Designing a minibinder for a Leptotrichia Rad50/SbcC-type AAA domain-containing protein

Target sequence: MEFYLLEFRLNGIKNIEKTIEISFYKQDIRNFNRENYNVKGIFGRNGIGKTAVIKGIEILRNIVLDSDYLILKSSLLNEIISKKLKECYLSAEFLVVDKNNKKHIFEHSISLKIENGKIIITKEIINKKS

Starting binder sequence: QEVELVFDLDDFDDDYDAQIFFRNLIAYWMKVMAESDGDYRIERVRDGDAFRFIITLRDADPDEIEEIVAPAREIEREFRRRRDD

The predicted pose of the binder on its target:
Amino acid sequence: MEFYLLEFRLNGIKNIEKTIEISFYKQDIRNFNRENYNVKGIFGRNGIGKTAVIKGIEILRNIVLDSDYLILKSSLLNEIISKKLKECYLSAEFLVVDKNNKKHIFEHSISLKIENGKIIITKEIINKKS
Amino acid sequence: QEVELVFDLDDFDDDYDAQIFFRNLIAYWMKVMAESDGDYRIERVRDGDAFRFIITLRDADPDEIEEIVAPAREIEREFRRRRDD
Repeated sequence: MEFYLLEFRLNGIKNIEKTIEISFYKQDIRNFNRENYNVKGIFGRNGIGKTAVIKGIEILRNIVLDSDYLILKSSLLNEIISKKLKECYLSAEFLVVDKNNKKHIFEHSISLKIENGKIIITKEIINKKS
Repeated sequence: QEVELVFDLDDFDDDYDAQIFFRNLIAYWMKVMAESDGDYRIERVRDGDAFRFIITLRDADPDEIEEIVAPAREIEREFRRRRDD
């Protein structure tokens, strides 16, 4: 099973207040070619947003991989989530290629809020299209 | 088709237990969705002292619907047994 991040959107991380969007693959996904996929494309000159994007991707990935991540890393997340907004939004669009080489497009979006020092999921959307 | 599942936060020992159970449920549904050909949408929303899961299925047959719903019921039954202890 293969996994490719296609697009990431976020706000509420560090000093990022307005939603930013980063694309990793812009061609027609039905003709997906691994050789044209380039994750390094996010490392351009805009250094201010780059760290926030990397952190946002890490947070979303760890939420998926580790069921107690929000609890074990609450102190870190309290420092990373915008002090002004006290909430953040993380959204990933990704391609999954299953064992039968079928392609599925997933969108995973999560809204987090700080309440009394705890990190609470207020909304989560998972969308799958084939 | 829509399936709505509602979990009352008062039925959990604490927010930690609730978050772990909800993460496991979401992880299971993501696995089922990845192995399916149909279109699916899962929305989780906090509503006061409850979480609502709204699962929207397009072109799902009855076996696919049962694959989504049955494990949620099993997780809920396990949680209620823990509370009764």

Every structure and binding outcome here is a computed prediction, and nothing has been measured.

The starting binder is the first template, the design to beat. Its strand residue Tyr40 forms a backbone hydrogen bond with the target's Lys128. Assume glutamate is introduced in place of Tyr40: is binding predicted to drop? No, it is predicted to rise. Glu40 keeps the backbone bond, lies against Lys128 and forms a salt bridge with it, so pairing opposite charges probably explains the gain. This candidate becomes the template.

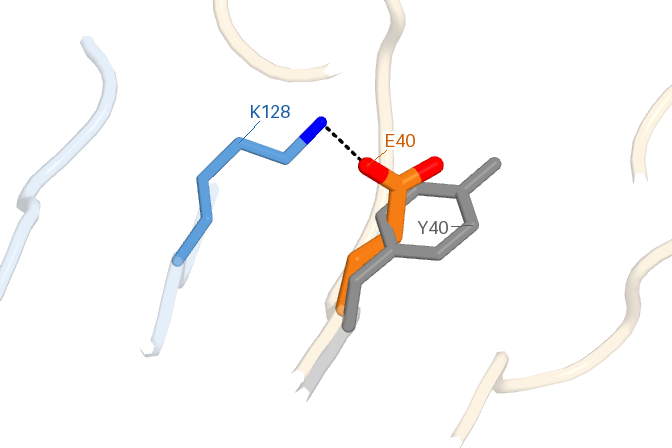
Glutamate in place of Tyr40 near the target's Lys128, with the old side chain gray, the new one orange and target residues blue. Dashes in these pictures mark polar contacts in a single prediction; the text goes by what most predictions agree on, which may be fewer bonds.

On the binder's helix, Tyr16 touches the target's Ile71, Gln19 grazes Leu70 and Ile119, and Arg23 meets Ile63, Ser67 and Ile121 while salt-bridging to Glu124. If methionine in place of Tyr16, phenylalanine in place of Gln19 and asparagine in place of Arg23 were the only differences, would predicted binding remain the same? No, it would fall sharply. Met16 and Phe19 touch Ile71, while Asn23 reaches only Ser67. Losing arginine's reach and charge is a plausible cause.

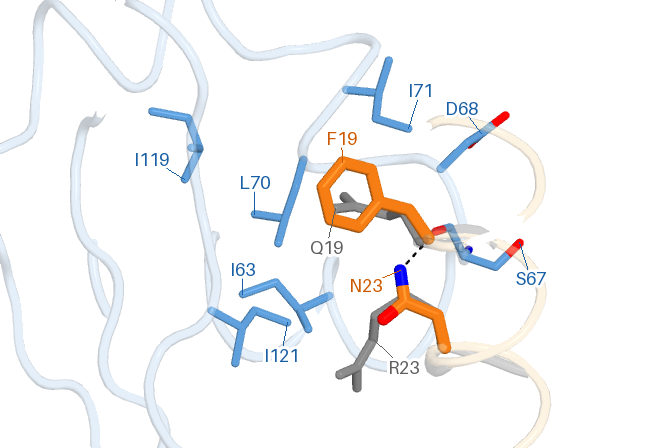
Asparagine in place of Arg23 and phenylalanine in place of Gln19, with the target's Ile63, Ser67, Ile71 and Ile121.

The next candidate has aspartate in place of Ala34, tyrosine in place of Ile42 and leucine in place of Arg46. Ala34 brushes the target's Met1, His104 and Phe106, Ile42 pairs with the Ile126 backbone, and Arg46 contacts Ile120 and Thr122 and salt-bridges to Glu115. Is it predicted to retain less affinity than the template? Yes, far less. The complex cannot be modelled reliably, so contacts offer no explanation.

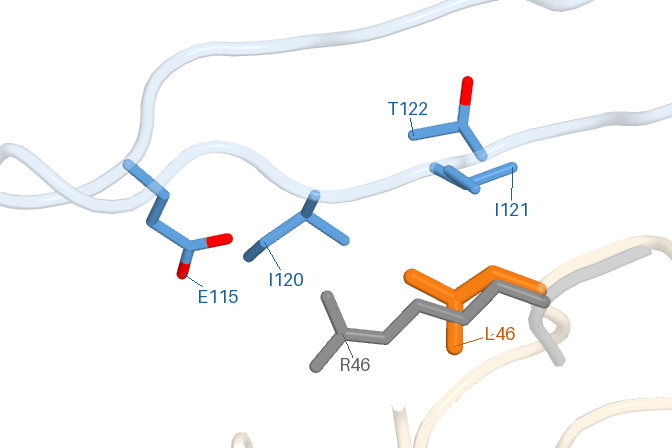
Leucine in place of Arg46, with the target's Glu115, Ile120 and Thr122.

The binder's Met33 rests against the target's Phe106, Ile126 and Lys128. Assume alanine is introduced in place of Met33: is binding predicted to drop? Yes, it is. Ala33 keeps Phe106 and a backbone bond to Lys128, but loses the other side-chain packing. A long nonpolar side chain apparently fills this patch better.

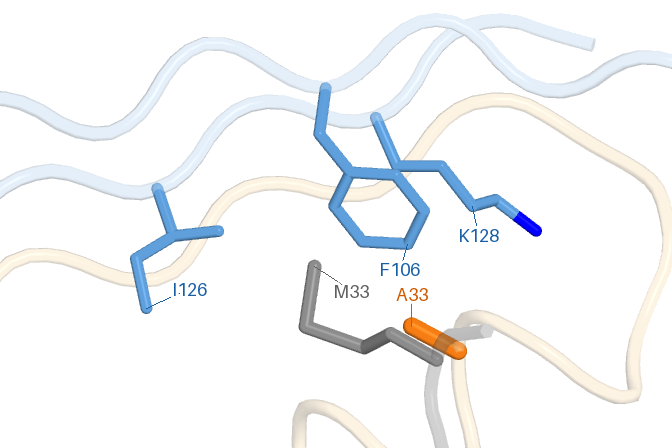
Alanine in place of Met33, with the target's Phe106, Ile126 and Lys128.

The binder's Arg41 lies along the target's Ile125. If leucine in place of Arg41 were the only difference, would predicted binding remain the same? No, it would decrease. Leu41 touches Asn127 instead, and the binder's Glu43 also loses Ile125. Leaving that hydrophobic residue less covered may be the cost.

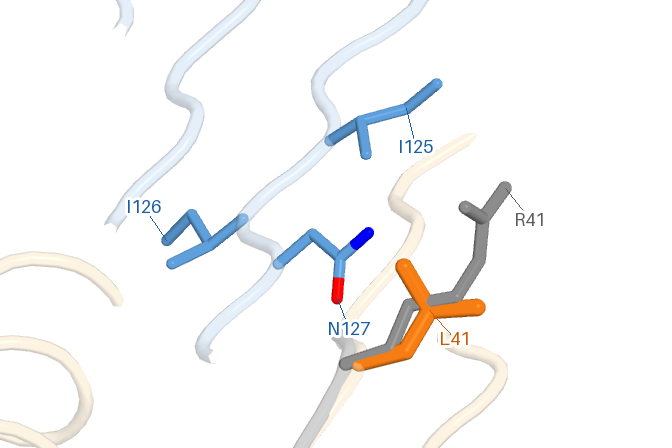
Leucine in place of Arg41, with the target's Ile125 and Asn127.

Now take aspartate in place of Met33, tyrosine in place of Asp37 and histidine in place of Arg44. Met33 covers the target's Phe106 and Ile126, Asp37 salt-bridges to Lys102, and Arg44 touches Ile121 and salt-bridges to Glu124. Is this candidate predicted to retain less affinity? Yes, much less. Asp33 gains a salt bridge to Lys128 but leaves the hydrophobic patch, and both original salt bridges disappear, though His44 still touches Ile121 and Glu124. The losses probably outweigh the new charge pair.

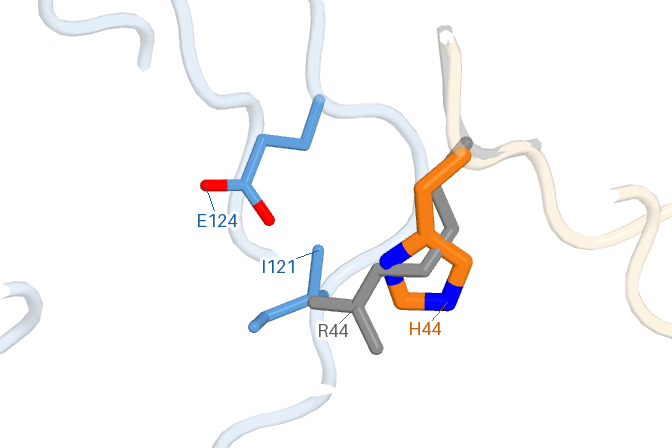
Histidine in place of Arg44, with the target's Ile121 and Glu124.

The binder's Gln19 skims the target's Leu70 and Ile119, and Arg23 spans Ile63, Ser67, Ile121 and Glu124. Assume phenylalanine is introduced in place of Gln19 and tyrosine in place of Arg23: is binding predicted to drop? Yes, steeply, and no dependable binding arrangement emerges. The rings may fit poorly, but there are no contacts to confirm it.

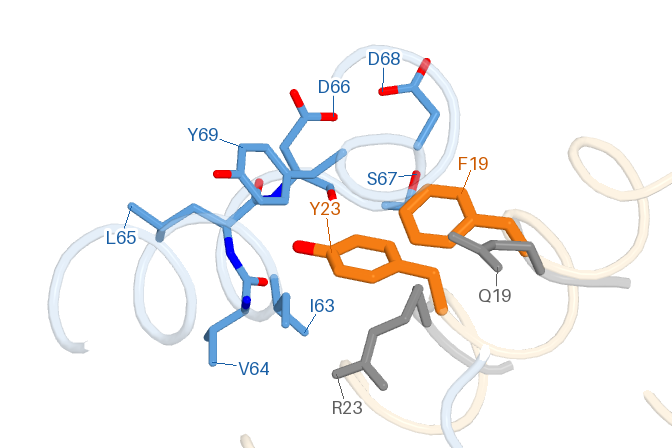
Tyrosine in place of Arg23 and phenylalanine in place of Gln19, overlaid on the template's pose beside target residues Ile63 to Tyr69.

The binder's Ile26 touches the target's Glu124 and Ile126, Met30 reaches Val64, His108 and Ile126, and Ile42 pairs with the Ile126 backbone. If glutamine in place of Ile26, leucine in place of Met30 and phenylalanine in place of Ile42 were the only differences, would predicted binding remain the same? No, it would decrease greatly. Gln26 hydrogen-bonds to Glu124 and Phe42 leans on Ile126, but Leu30 keeps only Ile126, and the binder's Met33 loses Phe106. Together the mutations seem to loosen the helix's packing.

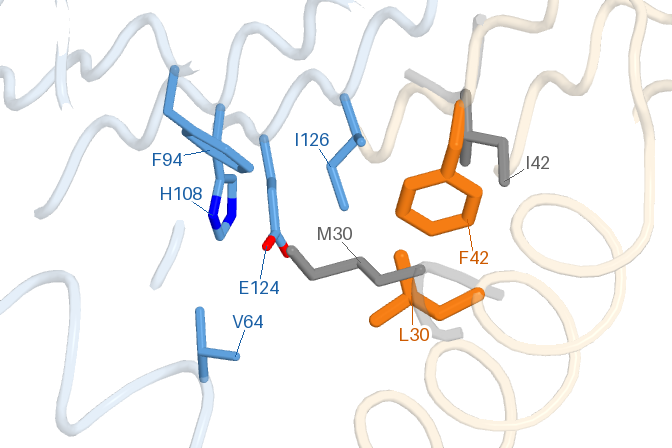
Phenylalanine in place of Ile42 and leucine in place of Met30, with the target's Val64, His108 and Ile126.

The binder's Ile42 contacts the target only through its backbone, at Ile126. Is a candidate with alanine in place of Ile42 predicted to retain less affinity? Yes, it is. The backbone bond survives, but the binder's Met30 loses His108 and Glu40 no longer lies against Lys128. Isoleucine, which suits strands, may hold its neighbors in position.

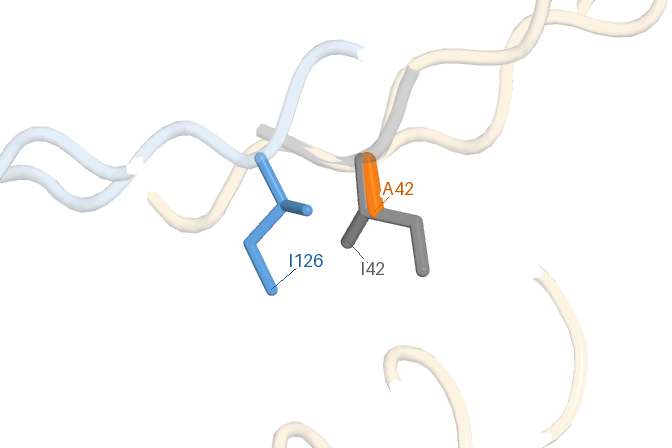
Alanine in place of Ile42, with the target's Ile126.

The binder's Asp39 contacts the target's Lys129 and Ser130, Glu40 salt-bridges to Lys128, and Ile42 pairs with Ile126. Assume histidine is introduced in place of Asp39, alanine in place of Glu40 and glutamate in place of Ile42: is binding predicted to drop? Yes, heavily, and the binder's placement becomes uncertain. Removing acids beside the target's lysines could contribute, as could losing Ile42.

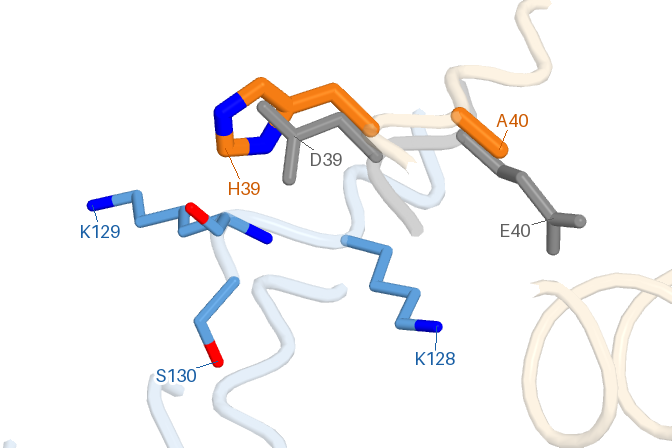
Histidine in place of Asp39 and alanine in place of Glu40, with the target's Lys128, Lys129 and Ser130.

The binder's loop residue Ser36 hydrogen-bonds to the target's Lys128, and Arg41 touches Ile125. If alanine in place of Ser36 and tryptophan in place of Arg41 were the only differences, would predicted binding remain the same? No, it would be far weaker. Alanine lacks serine's hydroxyl and tryptophan is bulky, but without a trustworthy modelled complex the cause stays open.

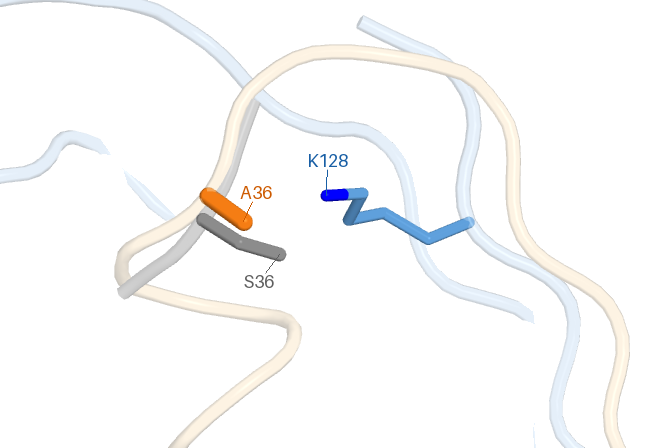
Alanine in place of Ser36, with the target's Lys128.

Consider proline in place of Arg23 and glutamate in place of Arg41. Arg23 contacts the target's Ile63, Ser67, Ile121 and Glu124, and Arg41 contacts Ile125. Is this candidate predicted to retain less affinity? Yes, far less. Glu41 keeps Ile125 and adds Asn127, whereas Pro23 keeps only Ser67. Proline also tends to disrupt helices, making it the likelier cause, though it is not tested alone.

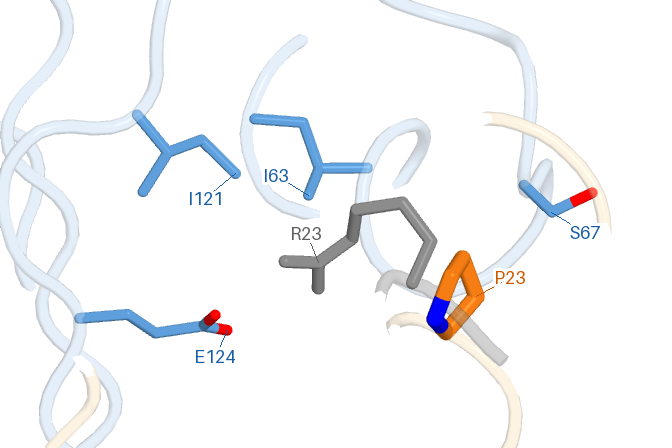
Proline in place of Arg23, with the target's Ile63, Ser67, Ile121 and Glu124.

The binder's Ile26 sits against the target's Glu124 and Ile126, while Arg44 touches Ile121 and salt-bridges to Glu124. Assume glutamate is introduced in place of Ile26 and glutamine in place of Arg44: is binding predicted to drop? Yes, it is. Gln44 hydrogen-bonds to Glu124 but loses Ile121, and Glu26 brings a negative charge close to Glu124. Repulsion and reduced packing probably both matter.

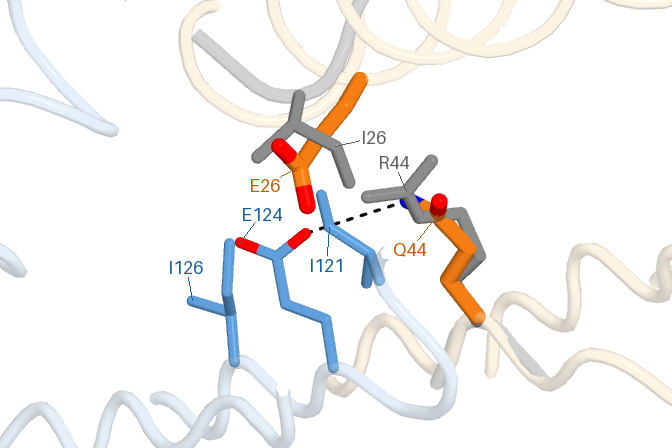
Glutamine in place of Arg44 and glutamate in place of Ile26, with the target's Ile121, Glu124 and Ile126.

The binder's Met33 meets the target's Phe106, Ile126 and Lys128, and Ile42 pairs with the Ile126 backbone. If glutamate in place of Met33 and tryptophan in place of Ile42 were the only differences, would predicted binding remain the same? No, it would fall a long way, with no reliable fit to inspect. Charge on a hydrophobic patch and crowding at position 42 are both possible reasons.

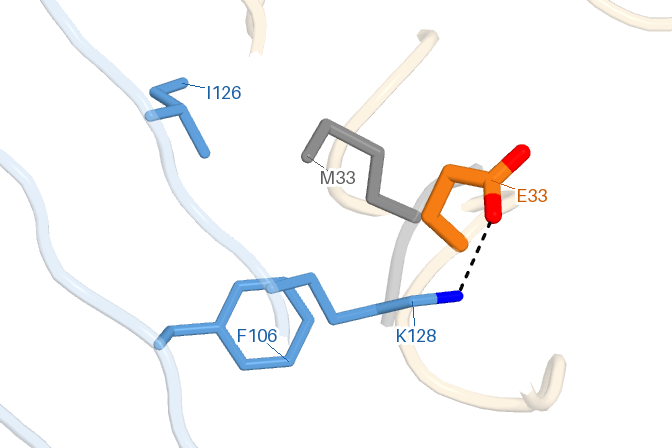
Glutamate in place of Met33, with the target's Phe106, Ile126 and Lys128.

Another candidate has glutamate in place of Asp15, arginine in place of Ala27 and valine in place of Ala34. Asp15 grazes the target's Lys118, Ala27 has no lasting contact, and Ala34 brushes Met1, His104 and Phe106. Is it predicted to retain less affinity? No, it is predicted to hold more. Arg27 hydrogen-bonds to Ser67 and the backbone of Val64 and Leu65, Val34 settles against Met1 and Phe106, and Glu15 only skims Ile120. The added bonds and packing seem to outweigh the loss of the binder's Arg44 salt bridge to Glu124, though no mutation is isolated. All three enter the template.

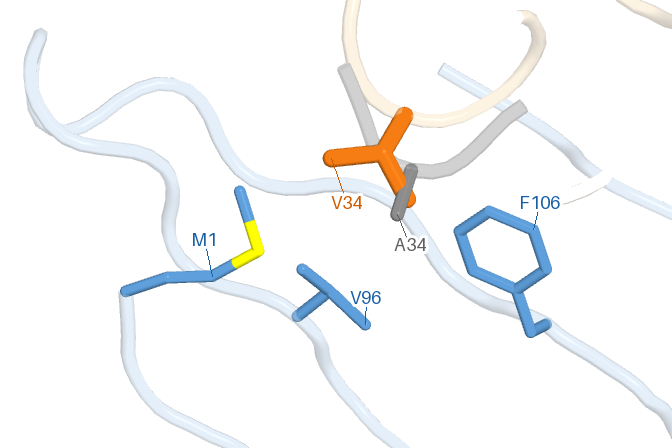
Valine in place of Ala34, with the target's Met1, Val96 and Phe106.

In this template, Tyr16 touches the target's Ile71, and Arg44 lies against Ile121 and Glu124, pairing with the latter's backbone. Assume lysine is introduced in place of Tyr16 and tyrosine in place of Arg44: is binding predicted to drop? No, it is predicted to rise. Lys16 still touches Ile71, while Tyr44 keeps arginine's contacts and adds Lys123. The broad ring may cover the target's strand better, although either mutation could be responsible. Both are carried forward.

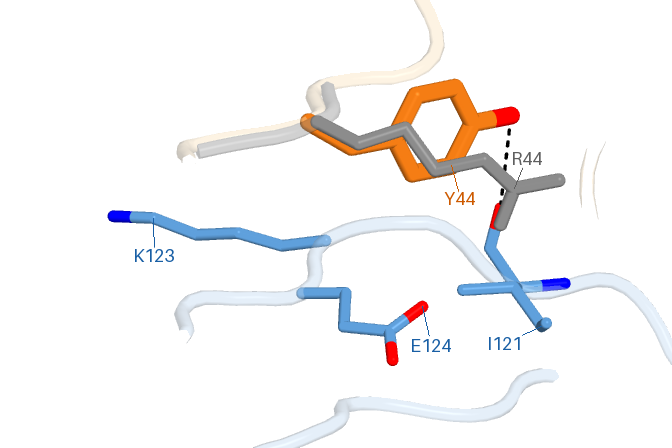
Tyrosine in place of Arg44, with the target's Ile121, Lys123 and Glu124.

Now beside Tyr44, the binder's Ile42 still pairs with the backbone of the target's Ile126. If alanine in place of Ile42 were the only difference from this template, would predicted binding remain the same? No, it would decrease sharply. The backbone bond persists, but the binder's Met30 again loses His108, Ile20 loses Ile71, and Arg27 loses Leu65. This suggests that Ile42 helps position the helix.

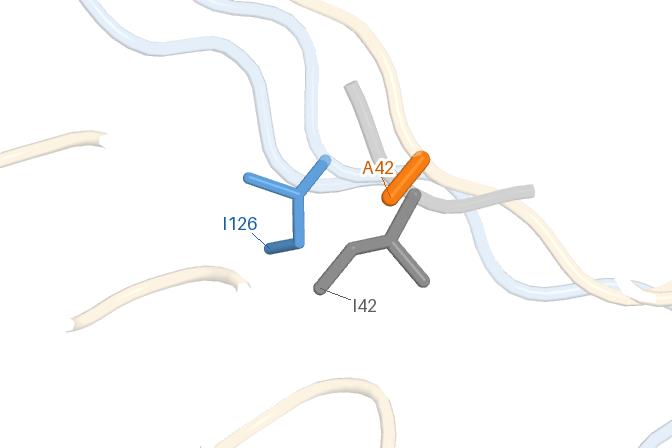
Alanine in place of Ile42 in the updated template, with the target's Ile126.

The best design overall carries Glu15, Lys16, Arg27, Val34, Glu40 and Tyr44. It is predicted to bind far better than the starting binder, with a confidently modelled interface.

Final binder sequence: QEVELVFDLDDFDDEKDAQIFFRNLIRYWMKVMVESDGDERIEYVRDGDAFRFIITLRDADPDEIEEIVAPAREIEREFRRRRDD

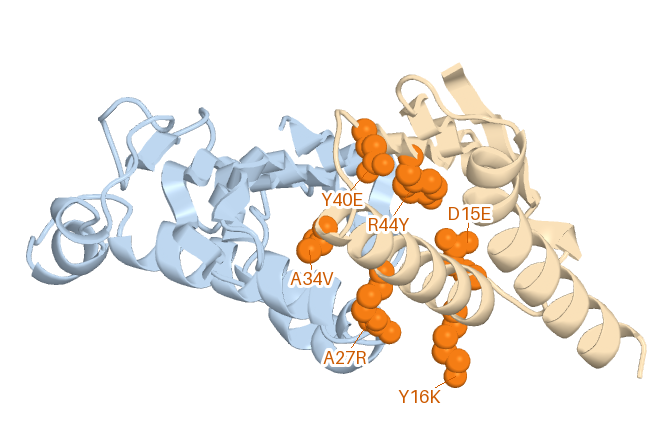
The final complex, with the target pale blue, the binder pale orange and side chains that differ from the start shown as orange spheres.

The predictions favor a binder strand whose positions 40, 42, 44 and 46 pair with the target's backbone at Lys128, Ile126, Glu124 and Thr122. Single mutations give the clearest evidence: glutamate at 40 to meet Lys128, arginine over leucine at 41 beside Ile125, isoleucine over alanine at 42, and methionine over alanine at 33 on the Phe106 and Ile126 patch.

Combined mutations suggest the rest. On the binder, they favor nonpolar Ile26, Met30 and Val34 along the helix, Arg23 reaching the target's Glu124, Arg27 bonding to its Val64 and Leu65 backbone, and Tyr44 covering its Ile121 and Lys123. A polar, acidic binder loop at 36 to 39 appears to suit the target's nearby lysines. The predictions argue against shortening Met33, Ile42 or Arg23 and, less directly, against acids at 26, 33 or 34, large rings at 19, 41 or 42, and proline in the helix.